A tyrosine in a loop of bacterial ribosome-recycling factor, the protein that frees ribosomes after translation, is the most distinctive residue of the site examined here. The binder is a 63-residue minibinder that meets this site with two helices. All structures and outcomes below are computed predictions, and none is a laboratory measurement.

Target sequence: MDPITSSTKAQMDKVIEVLKNDLSTVRAGKASPALVENLVVNAYGGTQRLKVIELAQIAATDPQTIVITPYDLSIIGEIHKAILESNTGLTPVIDGQLIRISIPPLSEERRGELVHLVNQKLEGGKIQVRQTRHEAMNDVKKQLNDKAITEDDNVRLEKEIQRLTDETILQIETMGKQKEQELMVI

Starting binder: QSLEGLSPEERKRVKEERFERNERLGRRAYRELREKLARARSGEEQERIVEELLRQIREILAQ

The predicted pose of the binder on its target:
């Protein structure tokens, strides 16, 4: 594995991670497992980092209610804490052997504002990906000029950096479409 | 099995049956996890036990 392409992928994956966290702060107007399924729980005394979907079944029982049913009741408090401490604005309540989350409805005006905010966040992420691409391309040019790589290596590396860029941009666009659908669901 | 061709009522019943099956199988898998972790003697053994559990959960959800 080439160090430049490995570093480039790591930096772009970090942009994706930051963007995912940032988008998670934008609360959807309807109950959906997607609101919580990818939240990370520090389970079993913090020794295991597992997603909610790995620890529980998640269902939207009606348009305003999410129910989380843990497979292991001993960690229900850890799941509750992870959701409460997330930046989603959700208010989980332990109800016996399950966690219940009420989702208040969004006005159409607020929904439009949130869609606009999502688009701003997506564009910020794309800008960061393009900056990472530029830095990686400059590194390739420097290594070619220093004769640390051949002209064939230069062509290959530039193609790989562009491929990583295109894949990352596509991921950002996919994340955005999914988030906008969550916000516009009636 | 496909939900295509099922009435809305049949789809609801099938989804409820899948939820109950997943809950039963998942609780069993996690109970086995806890028993195996209690007997595990190394961090490597613990990691292997957890990896097997995650594989089981993915299989349960894929059905």
């Amino acid at each position: 594995m080439d160090p430049i392409t490995s570093s480039t992928k790591a930096q772009m994956d970090k942009v994706i991670e930051v963007l995912k966290n940032d988008l998670s702060t934008v609360r959807a107007g309807k109950a959906s497992p997607a609101l919580v399924e990818n939240l990370v729980v520090n389970a079993y005394g913090g020794t295991q980092r597992l997603k909610v979907i790995e620890l529980a079944q998640i269902a939207a029982t009606d348009p305003q209610t999410i129910v989380i049913t843990p497979y292991d009741l001993s960690i229900i408090g850890e799941i509750h804490k992870a959701i409460l401490e997330s930046n989603t604005g959700l208010t989980p309540v332990i109800d016996g052997q399950l966690i219940r989350i009420s989702i208040p409805p969004l006005s159409e005006e607020r929904r439009g504002e949130l869609v606009h905010l999502v688009n701003q966040k997506l564009e910020g992420g794309k800008i960061q990906v393009r900056q990472t691409r530029h830095e990686a391309m400059n590194d390739v040019k420097k290594q070619l000029n220093d004769k640390a790589i051949t002209e064939d290596d230069n062509v290959r590396l530039e193609k790989e950096i562009q491929r990583l860029t295109d894949e990352t941009i596509l991921q950002i666009e996919t994340m955005g479409k999914q988030k906008e659908q969550e916000l516009m669901v009636i | 099995q496909s939900l295509e061709g099922l009435s809305p009522e049949e789809r609801k019943r099938v989804k409820e049956e899948r939820f109950e099956r997943n809950e039963r199988l998942g609780r069993r898998a996690y109970r086995e996890l806890r028993e195996k972790l209690a007997r595990a003697r190394s961090g490597e053994e613990q990691e292997r036990i957890v990896e097997e559990l995650l594989r089981q959960i993915r299989e349960i959800l894929a059905q």

The loop tyrosine is target Y71. Around it lie the target's loop residues Y44 and D72, the helical stretch I53 to L55, and strand residues including Q48 to L50, Q57 and T69. Each round makes one swap in the running best, initially the starting binder, and is compared with that design.

Round 1 makes the swap G26M in the binder's first helix, where glycine only grazes target Y71. Predicted affinity is about the same, and the swap is not kept. The methionine lies against target T69, P70 and Y71, but the binder adopts a different pose, so the added contact may be offset by the rearrangement.

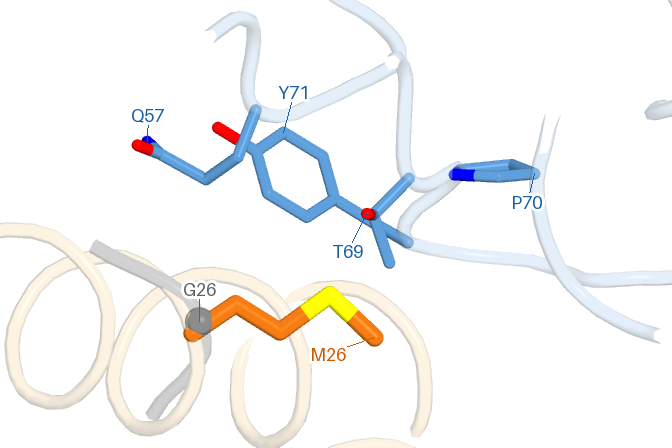
G26M near target Q57, T69, P70 and Y71, with the old binder laid onto the new pose, the old side chain gray, the new one orange and target residues blue. Only one of the repeated predictions is pictured each time, with dashes for its possible hydrogen bonds; only those that persist from model to model count as bonds in the text.

Round 2 tests R34H, replacing a first-helix arginine that forms a salt bridge with target D72. Expected affinity holds roughly level, and R34 stays. The histidine cannot be placed reliably, so the contacts do not explain why the swap is tolerated.

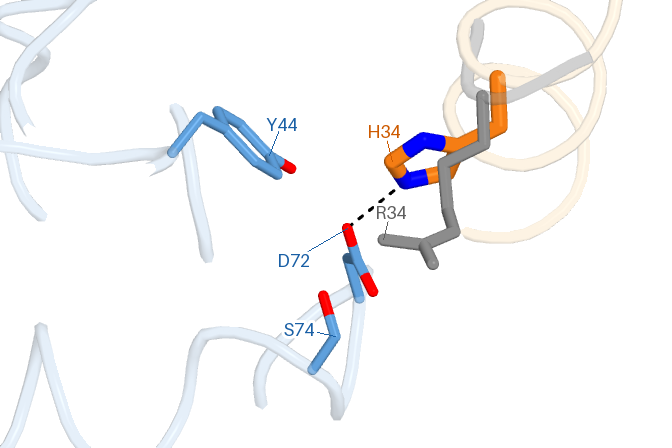
R34H with target Y44, D72 and S74.

In round 3, N22Q lengthens a first-helix amide that rests against target Q57. Predicted affinity falls, and the swap is dropped. The glutamine has no well-defined position; its extra methylene may be hard to accommodate beside Q57.

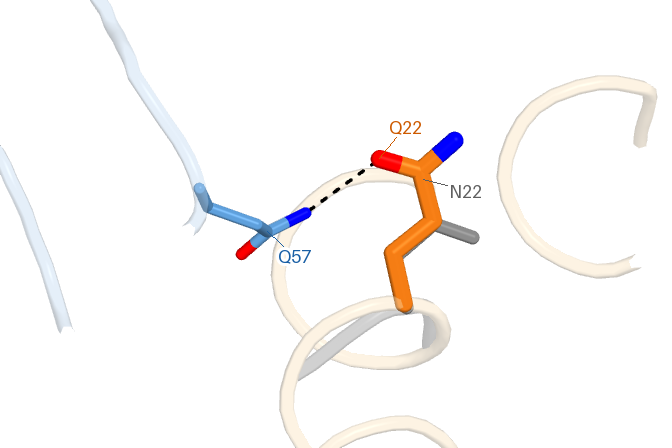
N22Q beside target Q57.

Round 4 introduces F19I in the first helix, where the phenylalanine lies against target Q57 and shares a backbone hydrogen bond with it. The swap is expected to reduce affinity and is set aside. The isoleucine's placement is uncertain, but a branched aliphatic group is plausibly a poor substitute for a flat ring.

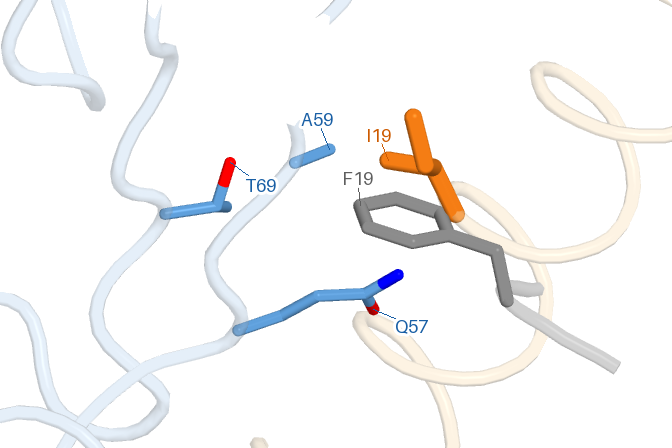
F19I with target Q57, A59 and T69.

Round 5 returns to the binder asparagine next to target Q57 with N22H. Modelled affinity falls, so N22 remains. The prediction leaves the histidine's contacts unresolved, though the ring may be too bulky here.

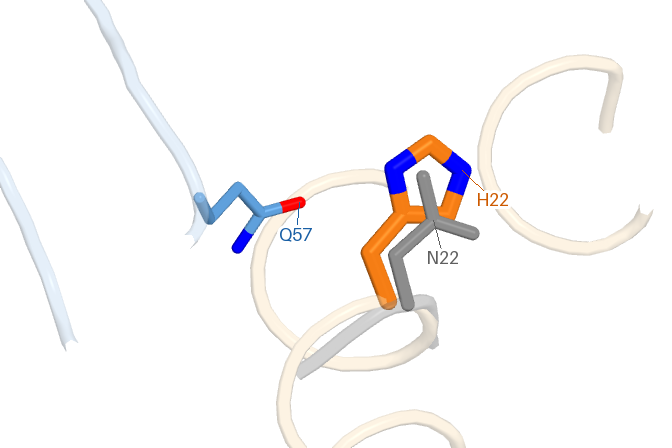
N22H beside target Q57.

Round 6 tries N22K, exchanging the same neighbor of target Q57 for a long, positively charged side chain. This too is expected to reduce affinity and is not kept. The lysine has no dependable placement. Glutamine, histidine and lysine differ in chemistry but are all larger than asparagine, which suggests a preference for a compact residue.

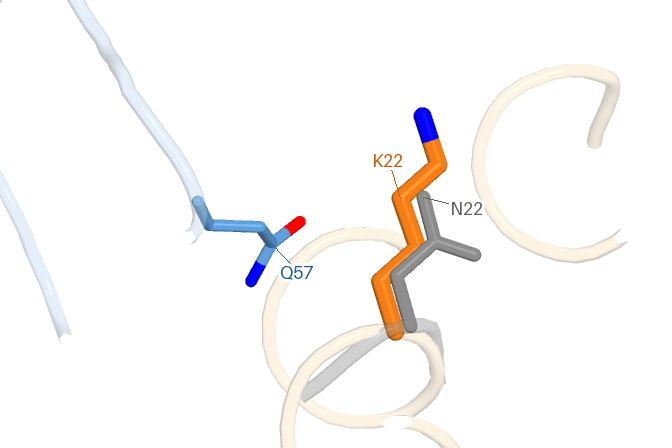
N22K beside target Q57.

In round 7, F19V replaces the binder ring that lies on target Q57 with valine. Predicted affinity falls, leaving the running best unchanged. No contacts can be assigned with confidence. Like isoleucine, valine lacks the ring's broad surface and branches close to the backbone, and either feature could be a handicap in this helix.

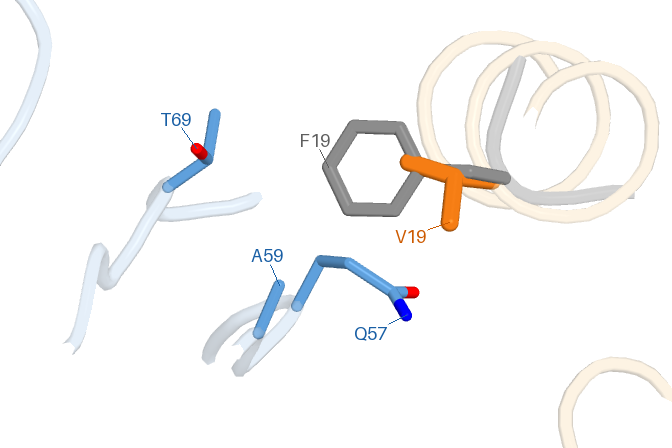
F19V with target Q57, A59 and T69.

Round 8 applies Y30F to the first helix. The binder tyrosine sits among target Y44, L55, Y71 and D72 and hydrogen bonds to the backbone of target E54. Predicted affinity rises, and the variant becomes the running best. Phenylalanine keeps the same packing partners without the hydrogen bond. A likely explanation is that this bond does not repay the cost of taking the hydroxyl out of water.

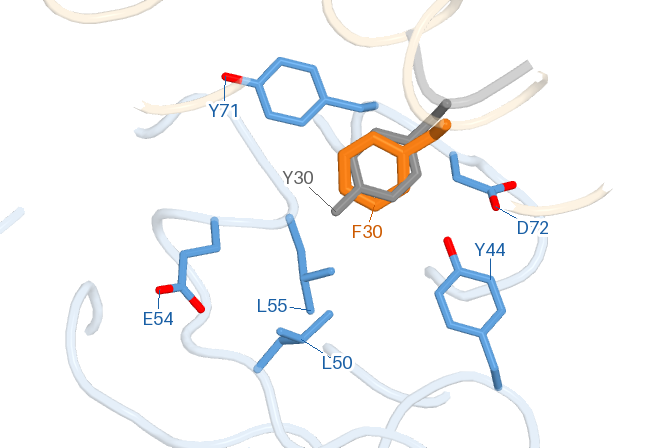
Y30F among target Y44, L50, E54, L55, Y71 and D72.

Round 9 moves to the second helix with L54R, where the binder leucine touches target L50 and E54. The swap is expected to enhance affinity greatly and is carried forward with F30. Arginine retains both contacts while adding a salt bridge to target E54 and a hydrogen bond to the backbone of target R49. Its aliphatic stem probably does the leucine's job while its charged tip complements the acid. Elsewhere, binder E23 and Q46 gain hydrogen bonds to target Q57 and Q48, respectively, and binder L61 meets target I53.

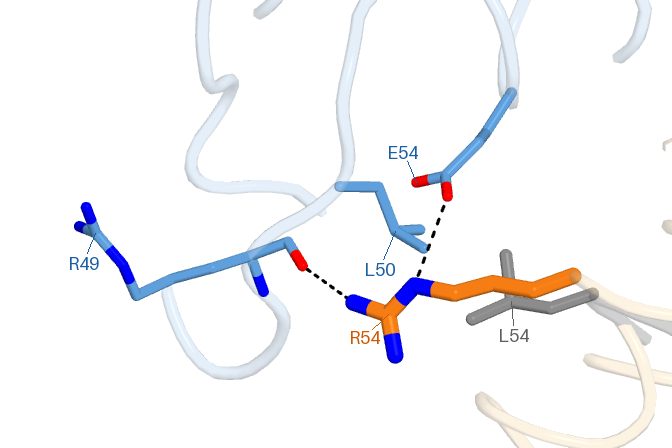
Binder swap L54R with target R49, L50 and E54.

In round 10, R27T shortens a first-helix side chain that leans on target Y71. Predicted affinity is essentially unchanged, and R27 is retained. Threonine hydrogen bonds to the backbone of Y71, and binder L37 comes against target Y44. The new interactions may simply balance the lost arginine packing.

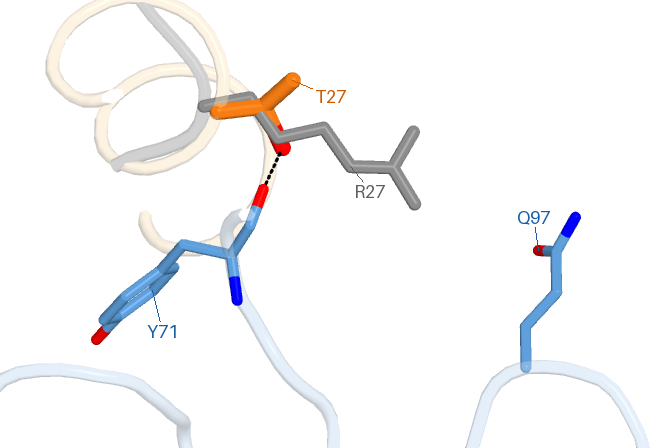
R27T with target Y71 and Q97.

Round 11 makes the swap F30G, at the binder ring seated among target Y44, L55, Y71 and D72. Predicted affinity falls sharply, and F30 stays. Glycine only brushes Y44 and D72. Although binder L37 reaches target Y44, binder F19 loses a contact it has with target T69 in the running best, and binder V50 and R54 no longer rest on target L50. The ring therefore appears both to fill its own site and to steady the surrounding interface.

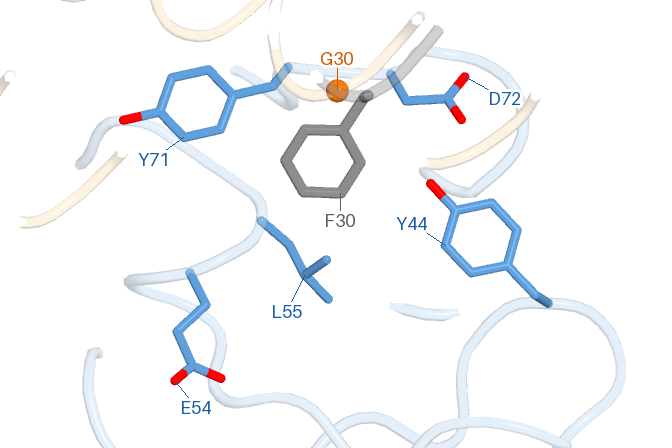
F30G among target Y44, E54, L55, Y71 and D72.

Round 12 tests R27F at the binder arginine that rests on target Y71. The swap is expected to reduce affinity and is discarded. Phenylalanine still touches Y71, and binder L37 meets target Y44, but binder R34 leaves Y44, and the hydrogen bonds from binder E23 and Q46 to target Q57 and Q48 disappear. A rigid ring may disturb the fit in a way that flexible arginine and small threonine do not.

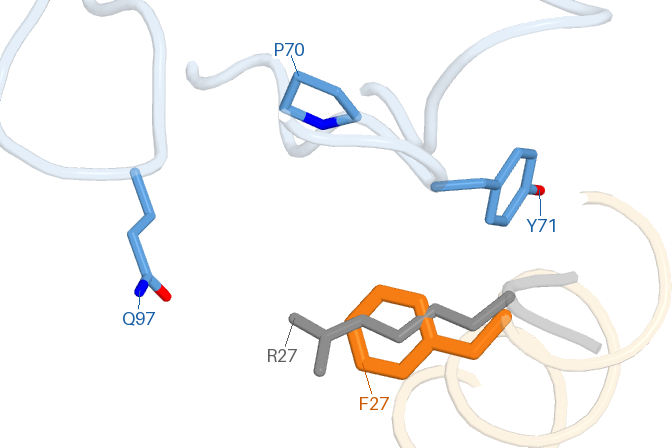
R27F with target P70, Y71 and Q97.

In round 13, K12E reverses the charge of a first-helix residue that has no lasting contact with the target. Computed affinity stays about level, and K12 remains. The glutamate also stays clear of the target, which probably explains the result. Binder L37 again touches target Y44, a contact that so far accompanies no predicted gain.

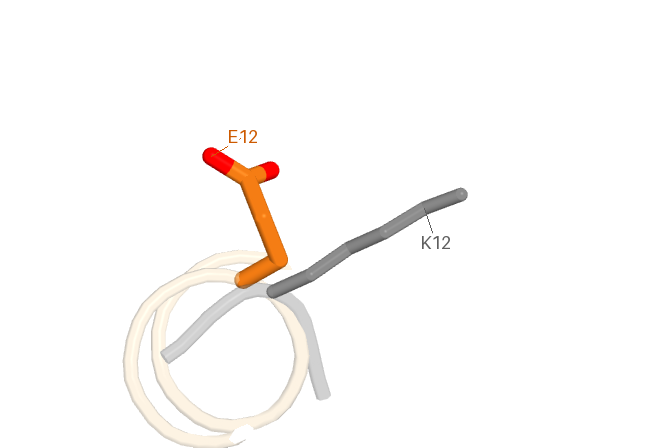
K12E, with no target residue near enough to be drawn.

Round 14 introduces E23M at the first-helix glutamate that hydrogen bonds to target Q57. Predicted affinity rises, and M23 joins the running best. Methionine spreads across target Q57, T69 and Y71, although the glutamate's hydrogen bond is lost, as is the one between binder Q46 and target Q48. This uncharged patch seems better served by a flexible nonpolar chain than by a carboxylate.

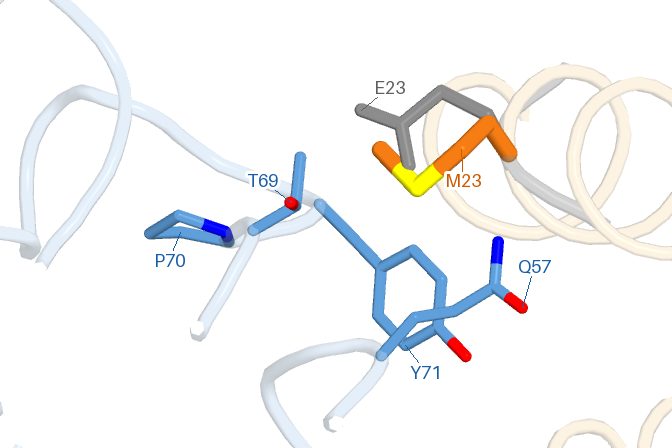
E23M with target Q57, T69, P70 and Y71.

Round 15 applies M23K to the binder methionine now covering target Q57, T69 and Y71. Modelled affinity falls, so M23 is kept. Lysine only skims those residues, and binder N22 loses its packing against Q57. With both glutamate and lysine ranking below methionine, the position appears to disfavor charge of either sign.

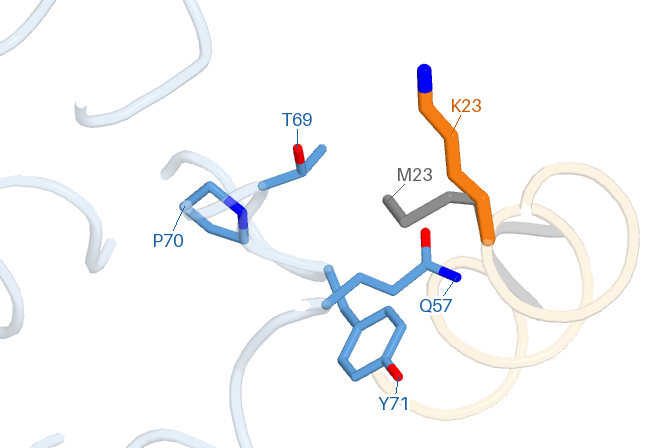
M23K with target Q57, T69, P70 and Y71.

In round 16, F19S replaces the binder phenylalanine that lies on target Q57 and T69 and makes a backbone hydrogen bond with Q57. The swap is expected to reduce affinity and is not adopted. Serine preserves that bond and adds another to Q57, but the ring's packing is gone, and binder N22 no longer rests on Q57. Together with isoleucine and valine, this suggests that the broad aromatic surface is what matters here.

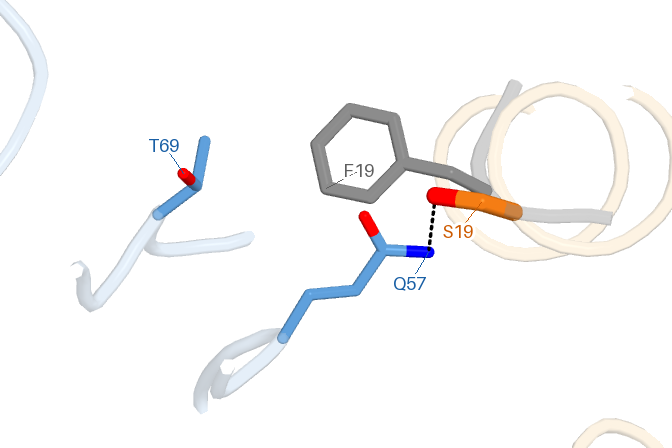
F19S with target Q57 and T69.

The best design overall is the one from round 14, which carries Y30F, L54R and E23M. Its predicted affinity is far above that of the starting binder, and its interface is modelled with confidence.

Final binder: QSLEGLSPEERKRVKEERFERNMRLGRRAFRELREKLARARSGEEQERIVEELRRQIREILAQ

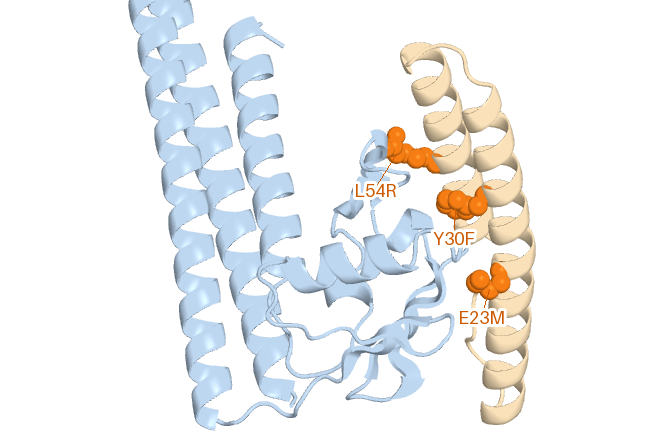
The whole final complex, with the target pale blue, the binder pale orange and side chains that differ from the start shown as orange spheres.

The predictions favor a binder whose first helix presents nonpolar side chains along the target surface from Q57 and T69 to Y71 and Y44. Binder position 30 needs a ring among target Y44, L55, Y71 and D72, preferably phenylalanine. Position 19 favors phenylalanine over target Q57 and T69, position 23 favors methionine reaching on to target Y71, and position 22 favors a compact asparagine, which hydrogen bonds to target Q57 in the final model.

On the second helix, the predictions strongly favor arginine at binder position 54, paired with target E54 and the backbone of target R49. Binder L33, V50, I57 and L61 add nonpolar contacts, although none is varied here. Binder position 27 accepts arginine or threonine, position 34 arginine or histidine, and the swaps at 12 and 26 make little difference. The choices to avoid for predicted affinity are glycine at 30 above all, then smaller nonaromatic residues at 19, larger residues at 22, charge at 23 and phenylalanine at 27.